The target is a PIN domain-containing protein from Gammaproteobacteria, and the sequence shown may be just one domain of it.

Target sequence: MILVDTAIWVNHLHQRNEELSALLDNDAILIHPFVIGELACGSLRHRRRVLTGLHEIPSIDMVSNRGVMDFIERNALFSVGIGWIDAHLLAATARTEGCQLWTRDKRLQFQAERLNISHSCVYA

The site spans a helical face from Glu18 to Asn26, a patch around Gln100, and the tail from Asn116 onward. The binder is a nanobody of 115 residues, numbered sequentially rather than by an antibody scheme.

Starting design: QVQLQESGGGLVQAGGSLRLSCAASGSVTNVIATTWYRQAPGKQREWVATMLAGGKTLYASSVEGRFTLSRDNAKNTVYLQMNSLKPEDTAVYYCNLVQGRRNYWGQGTQVTVSS

A model of the two together, with the target as the first chain:
């Protein structure tokens, strides 16, 4: 299973990502509720249809806020240039067996690679 | 741990064929997916094709109908048969294997299609 970050979704909604489309069609994608929330705060073409479709994607099991605070400390995720939602994505991915995080944000990708939960490893 | 070795790249005339191999060695168990990506000079890495654990094959529209994935489980090898090659297929082809939570990458194999 692959958890997809907000930026990948934004790009896909502007220009179809063939890999993401193929994975969606084969039930290989999970979505995080905070990613839906971030997308909802943006400018969405065909807003109602897009949000309805996002809610039909299977949701990853969230880690509690306290659990994410503990996850940040255990994995030294402070002062590394990632935000609270990024930490939620990492924690939910790490908790979910067979799940990987897909991101193009270099700092988030580095942390996902260090935690061995990155979908696509292009790190320089 | 798993090591990947791509092979089968080379120089071919337009309209020709090549078969790429992604051979996995080491502790190969419960492979979730094997994916081919390619990267041409000065371009971003592009998704080509994915084989999922159940054997389902997925293709980018630019290669569908021309490229075919297959697997030899006895050799822990995934093949990419590339037919009707075009100059725009020229790239370094990378194999990615997902097992458990880990990604494994090969070093890449060069494919050059001349007109």
């Amino acid at each position: 299973m692959i958890l997809v970050d907000t930026a990948i979704w934004v790009n896909h909604l502007h220009q179809r990502n063939e890999e993401l489309s193929a994975l969606l069609d084969n039930d290989a994608i999970l979505i995080h509720p905070f990613v839906i929330g971030e997308l909802a705060c943006g400018s969405l073409r065909h807003r109602r249809r897009v949000l309805t479709g996002l809610h039909e994607i299977p949701s990853i099991d969230m880690v509690s806020n306290r659990g994410v605070m503990d996850f940040i400390e255990r994995n030294a995720l402070f002062s590394v240039g990632i935000g609270w939602i990024d930490a939620h994505l990492l924690a939910a991915t790490a908790r979910t067996e067979g799940c990987q995080l897909w991101t193009r944000d270099k700092r988030l990708q580095f942390q996902a690679e260090r935690l061995n939960i990155s979908h696509s490893c292009v790190y320089a | 741990q798993v090591q990947l070795q791509e092979s089968g790249g080379g120089l071919v005339q337009a309209g020709g064929s090549l078969r790429l191999s992604c051979a996995a060695s080491g502790s190969v168990t419960n492979v979730i997916a094997t994916t081919w990506y390619r990267q041409a000079p000065g371009k971003q890495r592009e998704w080509v094709a994915t084989m999922l654990a159940g054997g389902k094959t997925l293709y980018a529209s630019s290669v569908e109908g021309r490229f075919t994935l297959s697997r030899d489980n006895a050799k822990n090898t995934v093949y990419l048969q590339m037919n009707s090659l075009k100059p725009e297929d020229t790239a370094v082809y990378y194999c990615n294997l997902v097992q458990g939570r880990r990604n494994y990458w090969g070093q890449g194999t060069q494919v050059t299609v001349s007109s």

All structures and binding effects here are computed predictions, and none is a laboratory measurement. Each trial modifies the current lead, initially the starting design, and is compared with it. Substituted residues always belong to the binder, and the residues they touch belong to the target.

## Trial 1: Leu58Arg

Leu58, in CDR2, rests against Ala22 and Asn26 on the target helix. Against the current lead, Leu58Arg is predicted to make a far poorer binder. No reliable pose emerges, so the cause is uncertain, though this interface may depend on leucine's nonpolar contact. The starting design stays.

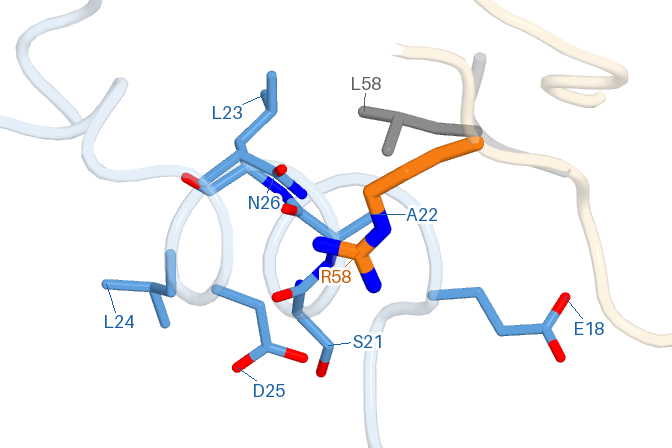
Leu58Arg laid onto the earlier design's pose near Ala22, Asp25 and Asn26, with the old side chain gray, the new one orange and target residues blue. The close-ups each come from a single predicted structure, whose polar contacts are dashed; the text follows the consensus of the predictions, so the two can differ.

## Trial 2: Val98Thr/Arg101Ser

In CDR3, Val98 touches the target's Gln100, while Arg101 hydrogen-bonds to the backbone of Thr93, Ala94 and Thr96. Val98Thr/Arg101Ser likely disfavors complex formation strongly. The variant cannot be placed with confidence. Serine is probably too short to replace arginine's bonds, but neither substitution can be blamed alone, and both are dropped.

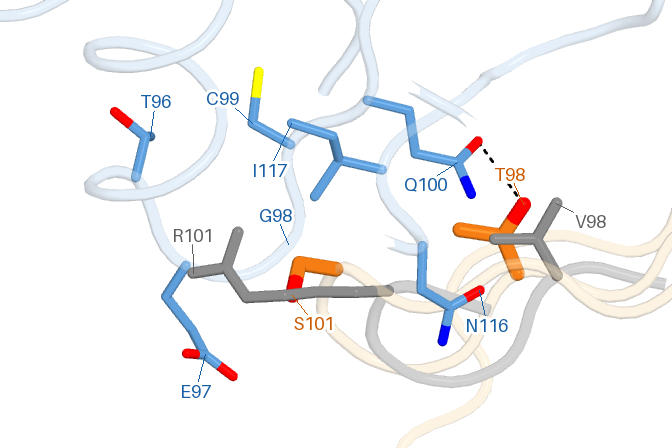
Val98Thr/Arg101Ser beside the target's Thr96, Gly98 and Gln100.

## Trial 3: Ala33Arg/Leu52Phe

Ala33, in CDR1, has no stable partner, and Leu52, in CDR2, only grazes Asn26. Following Ala33Arg/Leu52Phe, the complex shows greatly improved predicted binding.

Arg33 lies against Ile2 and hydrogen-bonds to Gln100 and His119, while Phe52 covers Leu23 and Asn26. Elsewhere, the binder's Arg101 gains contact with Gly98 and Ile117, and its Trp105 with Tyr123, although its Lys56 leaves Asn26. Both larger side chains seem to fill unused space, and the pair enters the current lead together.

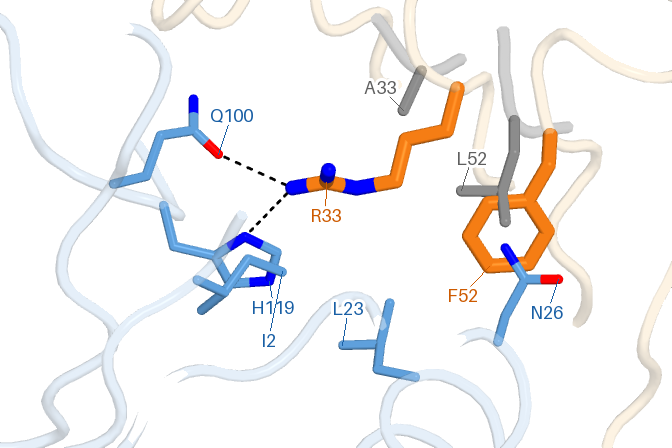
Ala33Arg/Leu52Phe with the target's Ile2, Leu23, Asn26, Gln100 and His119.

## Trial 4: Arg33Thr/Arg102Trp

Arg33 engages Ile2, Gln100 and His119, whereas Arg102, in CDR3, hardly reaches Gln100. Relative to the current lead, Arg33Thr/Arg102Trp is likely detrimental to binding. Thr33 finds no lasting partner, and the binder's Arg101 loses Thr96 and Gly98. Trp102 settles on Asn116 and CDR2 picks up contacts with Asn26 and Ala28, but these gains apparently fall short of the losses. The pair is not kept.

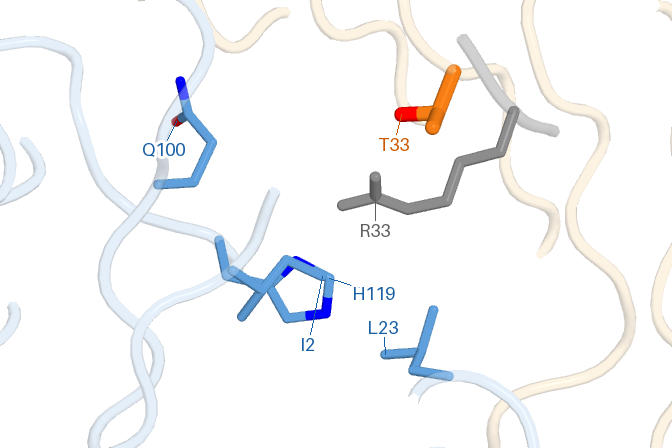
Arg33Thr facing the target's Ile2, Gln100 and His119.

## Trial 5: Arg33Leu

Here Arg33 changes alone, from its place against Ile2 with hydrogen bonds to Gln100 and His119. With Arg33Leu, predicted binding worsens sharply, and no dependable pose is found. Leucine might suit the nonpolar Ile2, but its side chain cannot hydrogen-bond, which suggests that this spot needs polar groups as well as bulk. Arg33 stays.

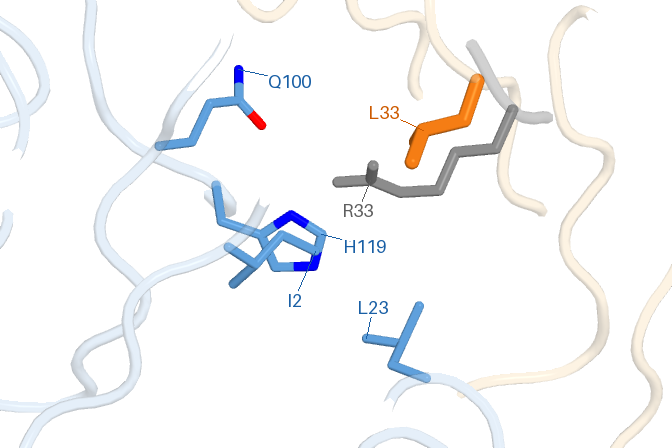
Arg33Leu near the target's Ile2, Gln100 and His119.

## Trial 6: Arg101Thr

Arg101 now bonds to the backbone of Ala94 and Thr96, touches Gly98 and Ile117, and uses its own backbone to bond to Gln100. For binding to the target, Arg101Thr is predicted to be beneficial.

Thr101 keeps the Gly98, Ile117 and Gln100 contacts and trades arginine's other bonds for one to the backbone of Asn116. The binder's Arg102 now meets Asn116, and its Asn103 bonds to Gln100. A compact residue with a hydroxyl may let CDR3 seat more snugly. Thr101 joins the current lead.

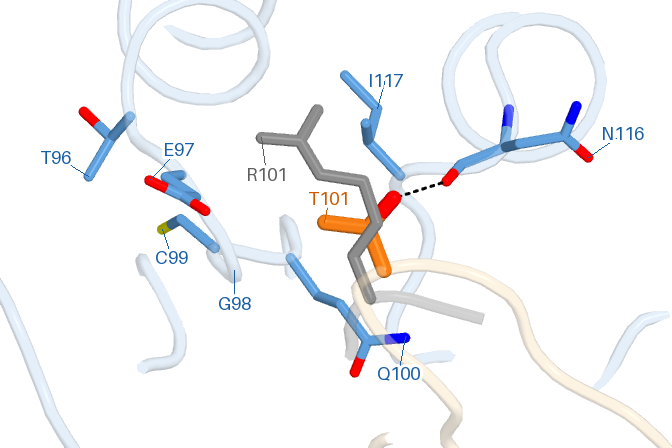
Arg101Thr among the target's Thr96, Gly98, Gln100, Asn116 and Ile117.

## Trial 7: Thr101Phe

Thr101 sits against Gly98 and Ile117, with hydrogen bonds to Gln100 and Asn116. Thr101Phe is predicted to leave the nanobody a much poorer binder than the current lead. The model offers no trustworthy pose. A rigid ring with no hydroxyl plausibly fits badly against this stretch of target backbone, and Thr101 is retained.

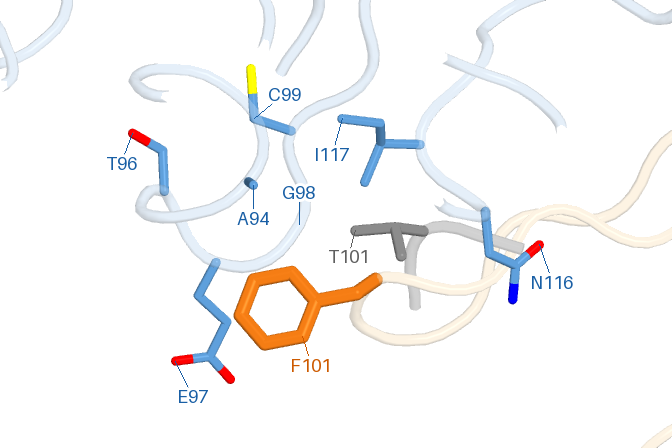
Thr101Phe near the target's Gly98, Asn116 and Ile117.

## Trial 8: Thr101Ser/Arg102Phe

Thr101 links the target's Gly98 and Gln100 with Asn116 and Ile117, and Arg102 leans on Asn116. Thr101Ser/Arg102Phe likely disfavors complex formation. Phe102 still touches Asn116, but Ser101 makes only a hydrogen bond to the backbone of Gly98. Threonine's methyl group may help orient its hydroxyl, although the second substitution clouds that inference. Neither is kept.

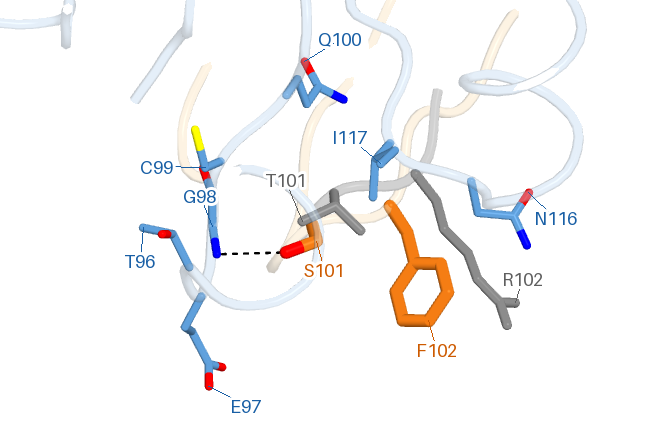
Thr101Ser/Arg102Phe beside the target's Gly98, Gln100, Asn116 and Ile117.

## Trial 9: Thr101Asn

The starting point is again Thr101, touching Gly98 and Ile117 and bonded to Gln100 and Asn116. Following Thr101Asn, the modelled complex shows impaired binding. Asn101 preserves the packing, but its hydrogen bonds go to the backbone of Gly98 and Cys99 instead. Polarity alone seems insufficient, and the choice of partner probably matters. The current lead stands.

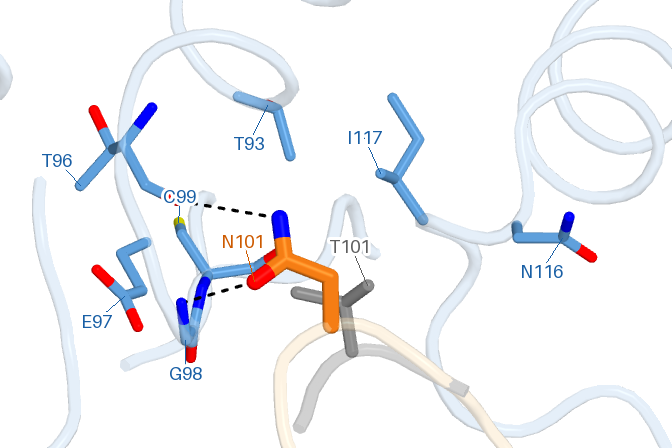
Thr101Asn with the target's Gly98, Cys99, Asn116 and Ile117.

## Trial 10: Arg33Leu/Arg102Ser

Arg33 contacts Ile2, Gln100 and His119, and Arg102 contacts Asn116. Arg33Leu/Arg102Ser is likely very detrimental to binding, and no convincing pose results. Leu33 alone had a similar predicted effect in trial 5, so it could account for the loss, leaving little to learn about Ser102. Both arginines remain.

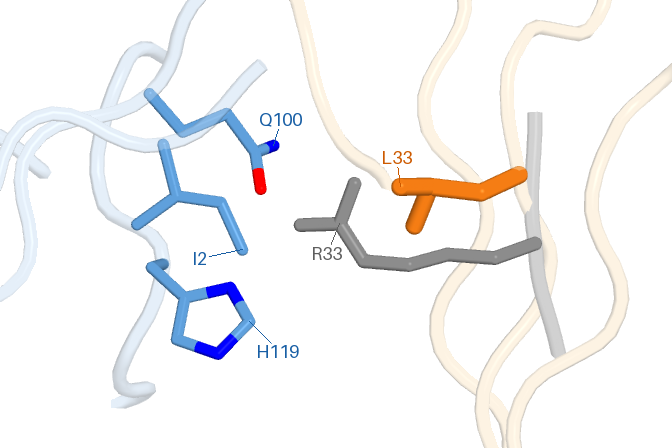
Arg33Leu beside the target's Ile2, Gln100 and His119.

## Trial 11: Leu58Arg

The substitution from trial 1 returns in a binder carrying Arg33, Phe52 and Thr101, where Leu58 touches only Ala22. With Leu58Arg, predicted binding improves.

Arg58 still rests on Ala22, while the binder's Val98, Thr101 and Arg102 lose contact with Gln100, Ile117 and Asn116, respectively. These contacts do not explain the gain. Attraction to the nearby acidic Asp25 is conceivable, but no salt bridge appears. Arg58 enters the current lead, showing that a substitution's effect can reverse when the rest of the binder changes.

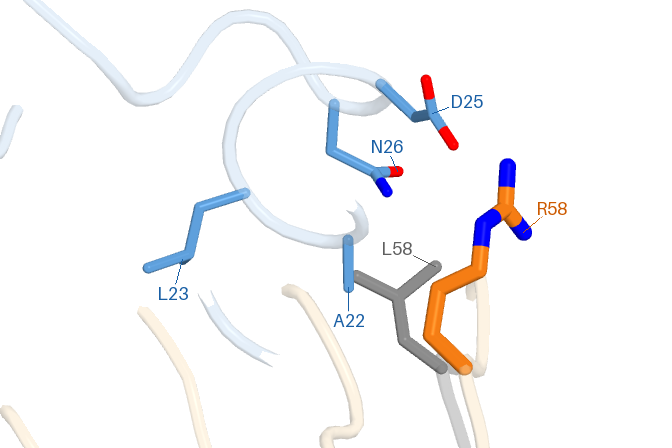
Leu58Arg near the target's Ala22, Leu23, Asp25 and Asn26.

## Trial 12: Val98Phe

The binder's Val98 now only brushes the target's Gln100. For binding, Val98Phe is predicted to be harmful. Phe98 lies against the target's Gly98 and Gln100, so contact grows without any benefit. The cause is unclear, though a large ring may strain the fit of CDR3. Val98 stays.

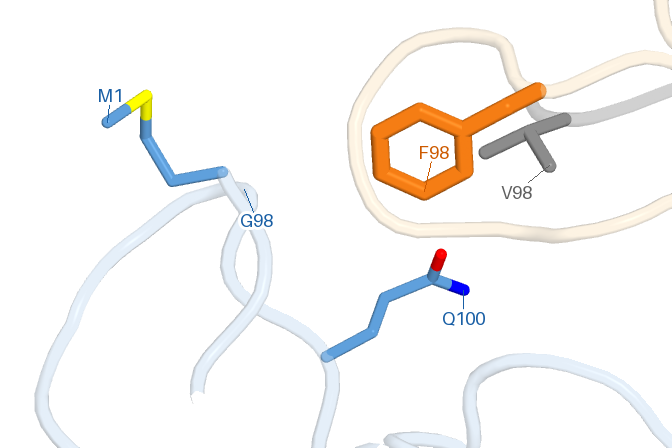
Val98Phe with the target's Met1, Gly98 and Gln100.

## Trial 13: Phe52Tyr/Val98Tyr

Phe52 covers Leu23 and Asn26, and Val98 is at the fringe of Gln100. Against the current lead, Phe52Tyr/Val98Tyr is predicted to give a far poorer binder.

Tyr52 keeps Asn26 but loses Leu23. Tyr98 touches Gln100 and bonds to the backbone of the target's Met1 and Gly98. Meanwhile, the binder's Arg33 and Thr101 both lose their bonds to Gln100, and Thr101 shifts from Gly98 to Glu97. The new contacts seem to displace more valuable ones, though the two tyrosines' effects cannot be separated. Both are discarded.

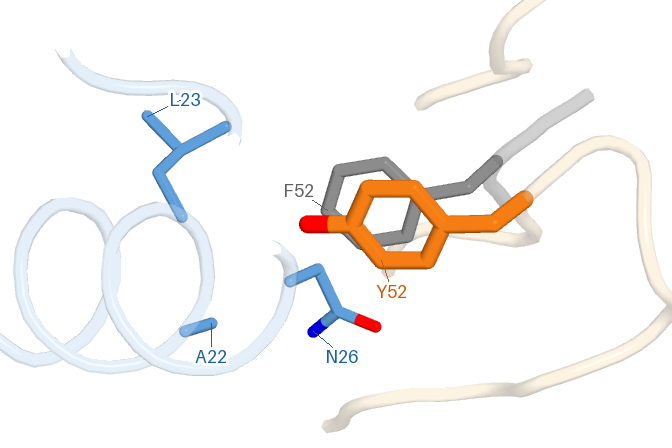
Phe52Tyr against the target's Ala22, Leu23 and Asn26.

## Trial 14: Phe52Asn

This time Phe52, lying over Leu23 and Asn26, changes alone. Phe52Asn likely disfavors complex formation. Asn52 scarcely reaches Asn26, and the binder's Trp105 loses Tyr123. A new salt bridge from Arg58 to Asp25 and restored CDR3 contacts with Gln100 and Ile117 do not compensate. Covering Leu23 with a nonpolar ring appears to matter, and Phe52 is retained.

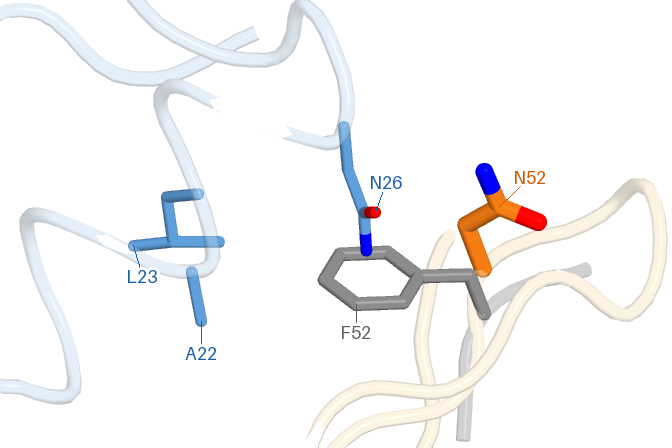
Phe52Asn near the target's Ala22, Leu23 and Asn26.

## Trial 15: Thr101Leu

In the current lead, Thr101 touches Gly98 and hydrogen-bonds to Gln100 and Asn116. Following Thr101Leu, the complex shows impaired predicted binding. Leu101 lies against Glu97 and Gly98 with neither bond, and the binder's Arg33 also lets go of Gln100. The larger, nonpolar side chain probably nudges the loop out of position, so it is not adopted.

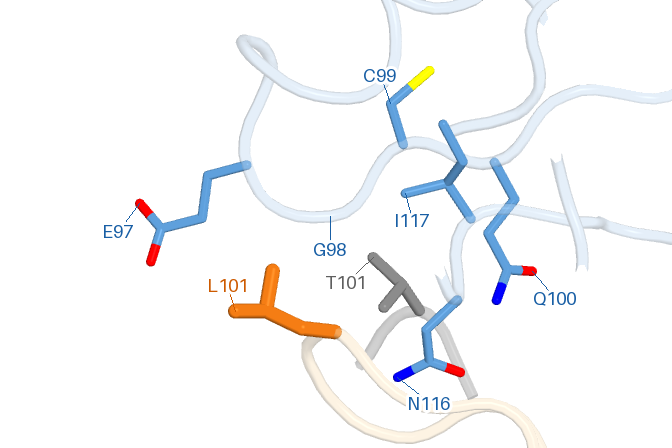
Thr101Leu beside the target's Glu97, Gly98, Gln100 and Asn116.

## Trial 16: Asn103Asp

Asn103, in CDR3, bonds to the backbone of Ser118 and touches Cys121. Relative to the current lead, Asn103Asp is likely detrimental to binding.

Asp103 makes only glancing contact with Gln100 and Ser118. The binder's Arg33 loses Gln100 and its Trp105 loses Tyr123, while its Arg58 pairs with Asp25 but also nears the like-charged Arg16. Aspartate has asparagine's shape without its hydrogen-bond donor, which plausibly costs the link to Ser118. Asn103 stays.

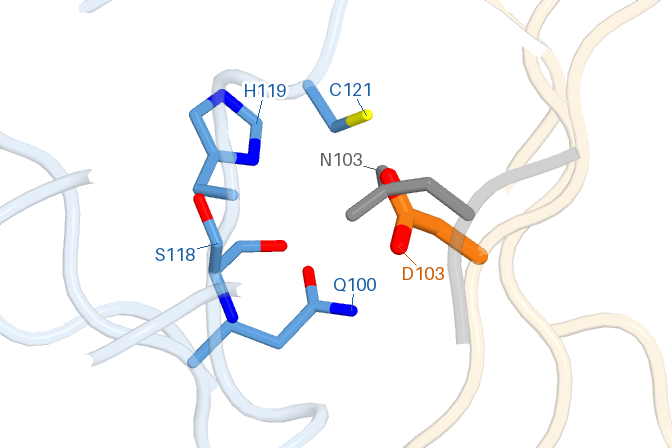
Asn103Asp with the target's Gln100, Ser118, His119 and Cys121.

## Trial 17: Phe52Leu/Asn103Leu

Phe52 rests on Leu23 and Asn26, and Asn103 engages Ser118 and Cys121. With Phe52Leu/Asn103Leu, predicted binding worsens greatly, and the pose becomes uncertain. Removing an aromatic ring and a polar amide may weaken two separate parts of the interface at once, but their shares are unknown. The current lead is unchanged.

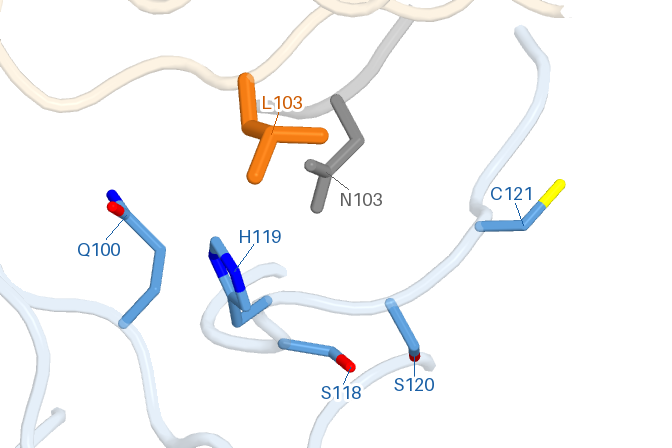
Asn103Leu near the target's Ser118, His119, Ser120 and Cys121.

## Trial 18: Thr101Val

Thr101 contacts Gly98, bonds through its backbone to Gln100, and bonds to the backbone of Asn116. For binding to the target, Thr101Val is predicted to be harmful. Val101 keeps the first two contacts and loses only the third. Because valine is nearly threonine's shape, with a methyl replacing the hydroxyl, this is the cleanest evidence that the Asn116 bond contributes. Thr101 remains.

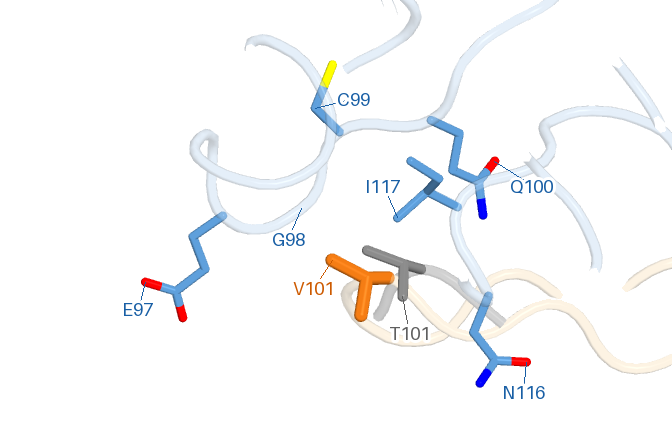
Thr101Val among the target's Gly98, Gln100 and Asn116.

## Trial 19: Arg33His

Arg33 lies on Ile2 and bonds to Gln100 and His119. Against the current lead, Arg33His is predicted to leave binding about the same.

His33 only skims Ile2 and His119. The binder's Val98 regains Gln100 and its Asn103 bonds to the backbone of Ser120, while its Trp105 loses Tyr123. These shifts may offset the lost bonds, and polar histidine may suit these surroundings better than leucine. Arg33 is kept, but its particular bonds appear dispensable.

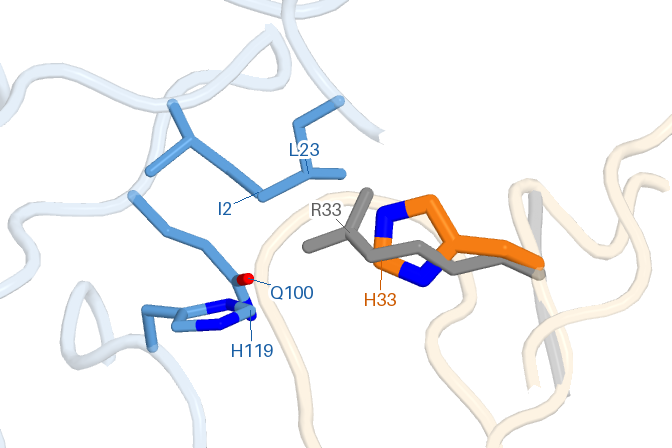
Arg33His facing the target's Ile2, Gln100 and His119.

## What the target wants from a binder

The best design is the one from trial 11, carrying Ala33Arg/Leu52Phe/Leu58Arg/Arg101Thr. It is predicted to bind far better than the starting design, with a confidently modelled interface.

Final design: QVQLQESGGGLVQAGGSLRLSCAASGSVTNVIRTTWYRQAPGKQREWVATMFAGGKTRYASSVEGRFTLSRDNAKNTVYLQMNSLKPEDTAVYYCNLVQGTRNYWGQGTQVTVSS

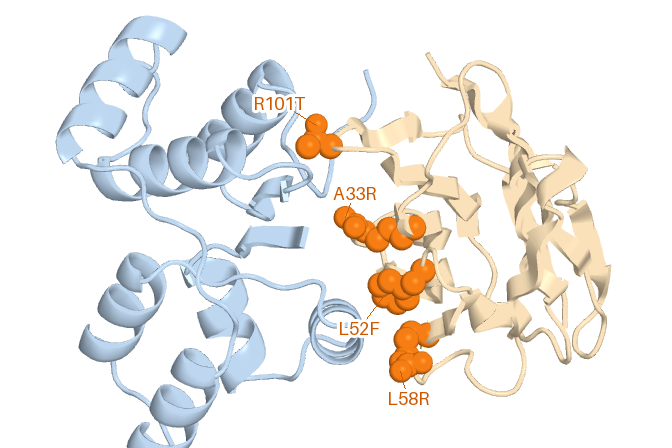
The whole final complex, with the target pale blue, the binder pale orange and the side chains that differ from the start as orange spheres.

Framework residues supply much of the modelled interface, though no trial varies them. The binder's Tyr37, Trp47 and Ser61 meet the target helix at Glu18, Glu19 and Ala22, while its Tyr94 and Trp105 hold the tail at Cys121 and Tyr123.

In the binder's loops, the predictions favor a sizeable polar residue at 33, arginine or histidine, facing Ile2 and His119, and phenylalanine at 52 to cover Leu23. They favor threonine at 101, compact and able to bond to the backbone of Asn116, and asparagine at 103 to bond to that of Ser118. Arginine at 58 is favored only after the other substitutions are in place.

The predictions argue against leucine at 33, a small polar residue at 52, aromatic bulk at 98, nonpolar side chains at 101 and a negative charge at 103. They also discourage adding contacts at the expense of the hydrogen bonds that seat CDR3 against Gln100 and the target's tail.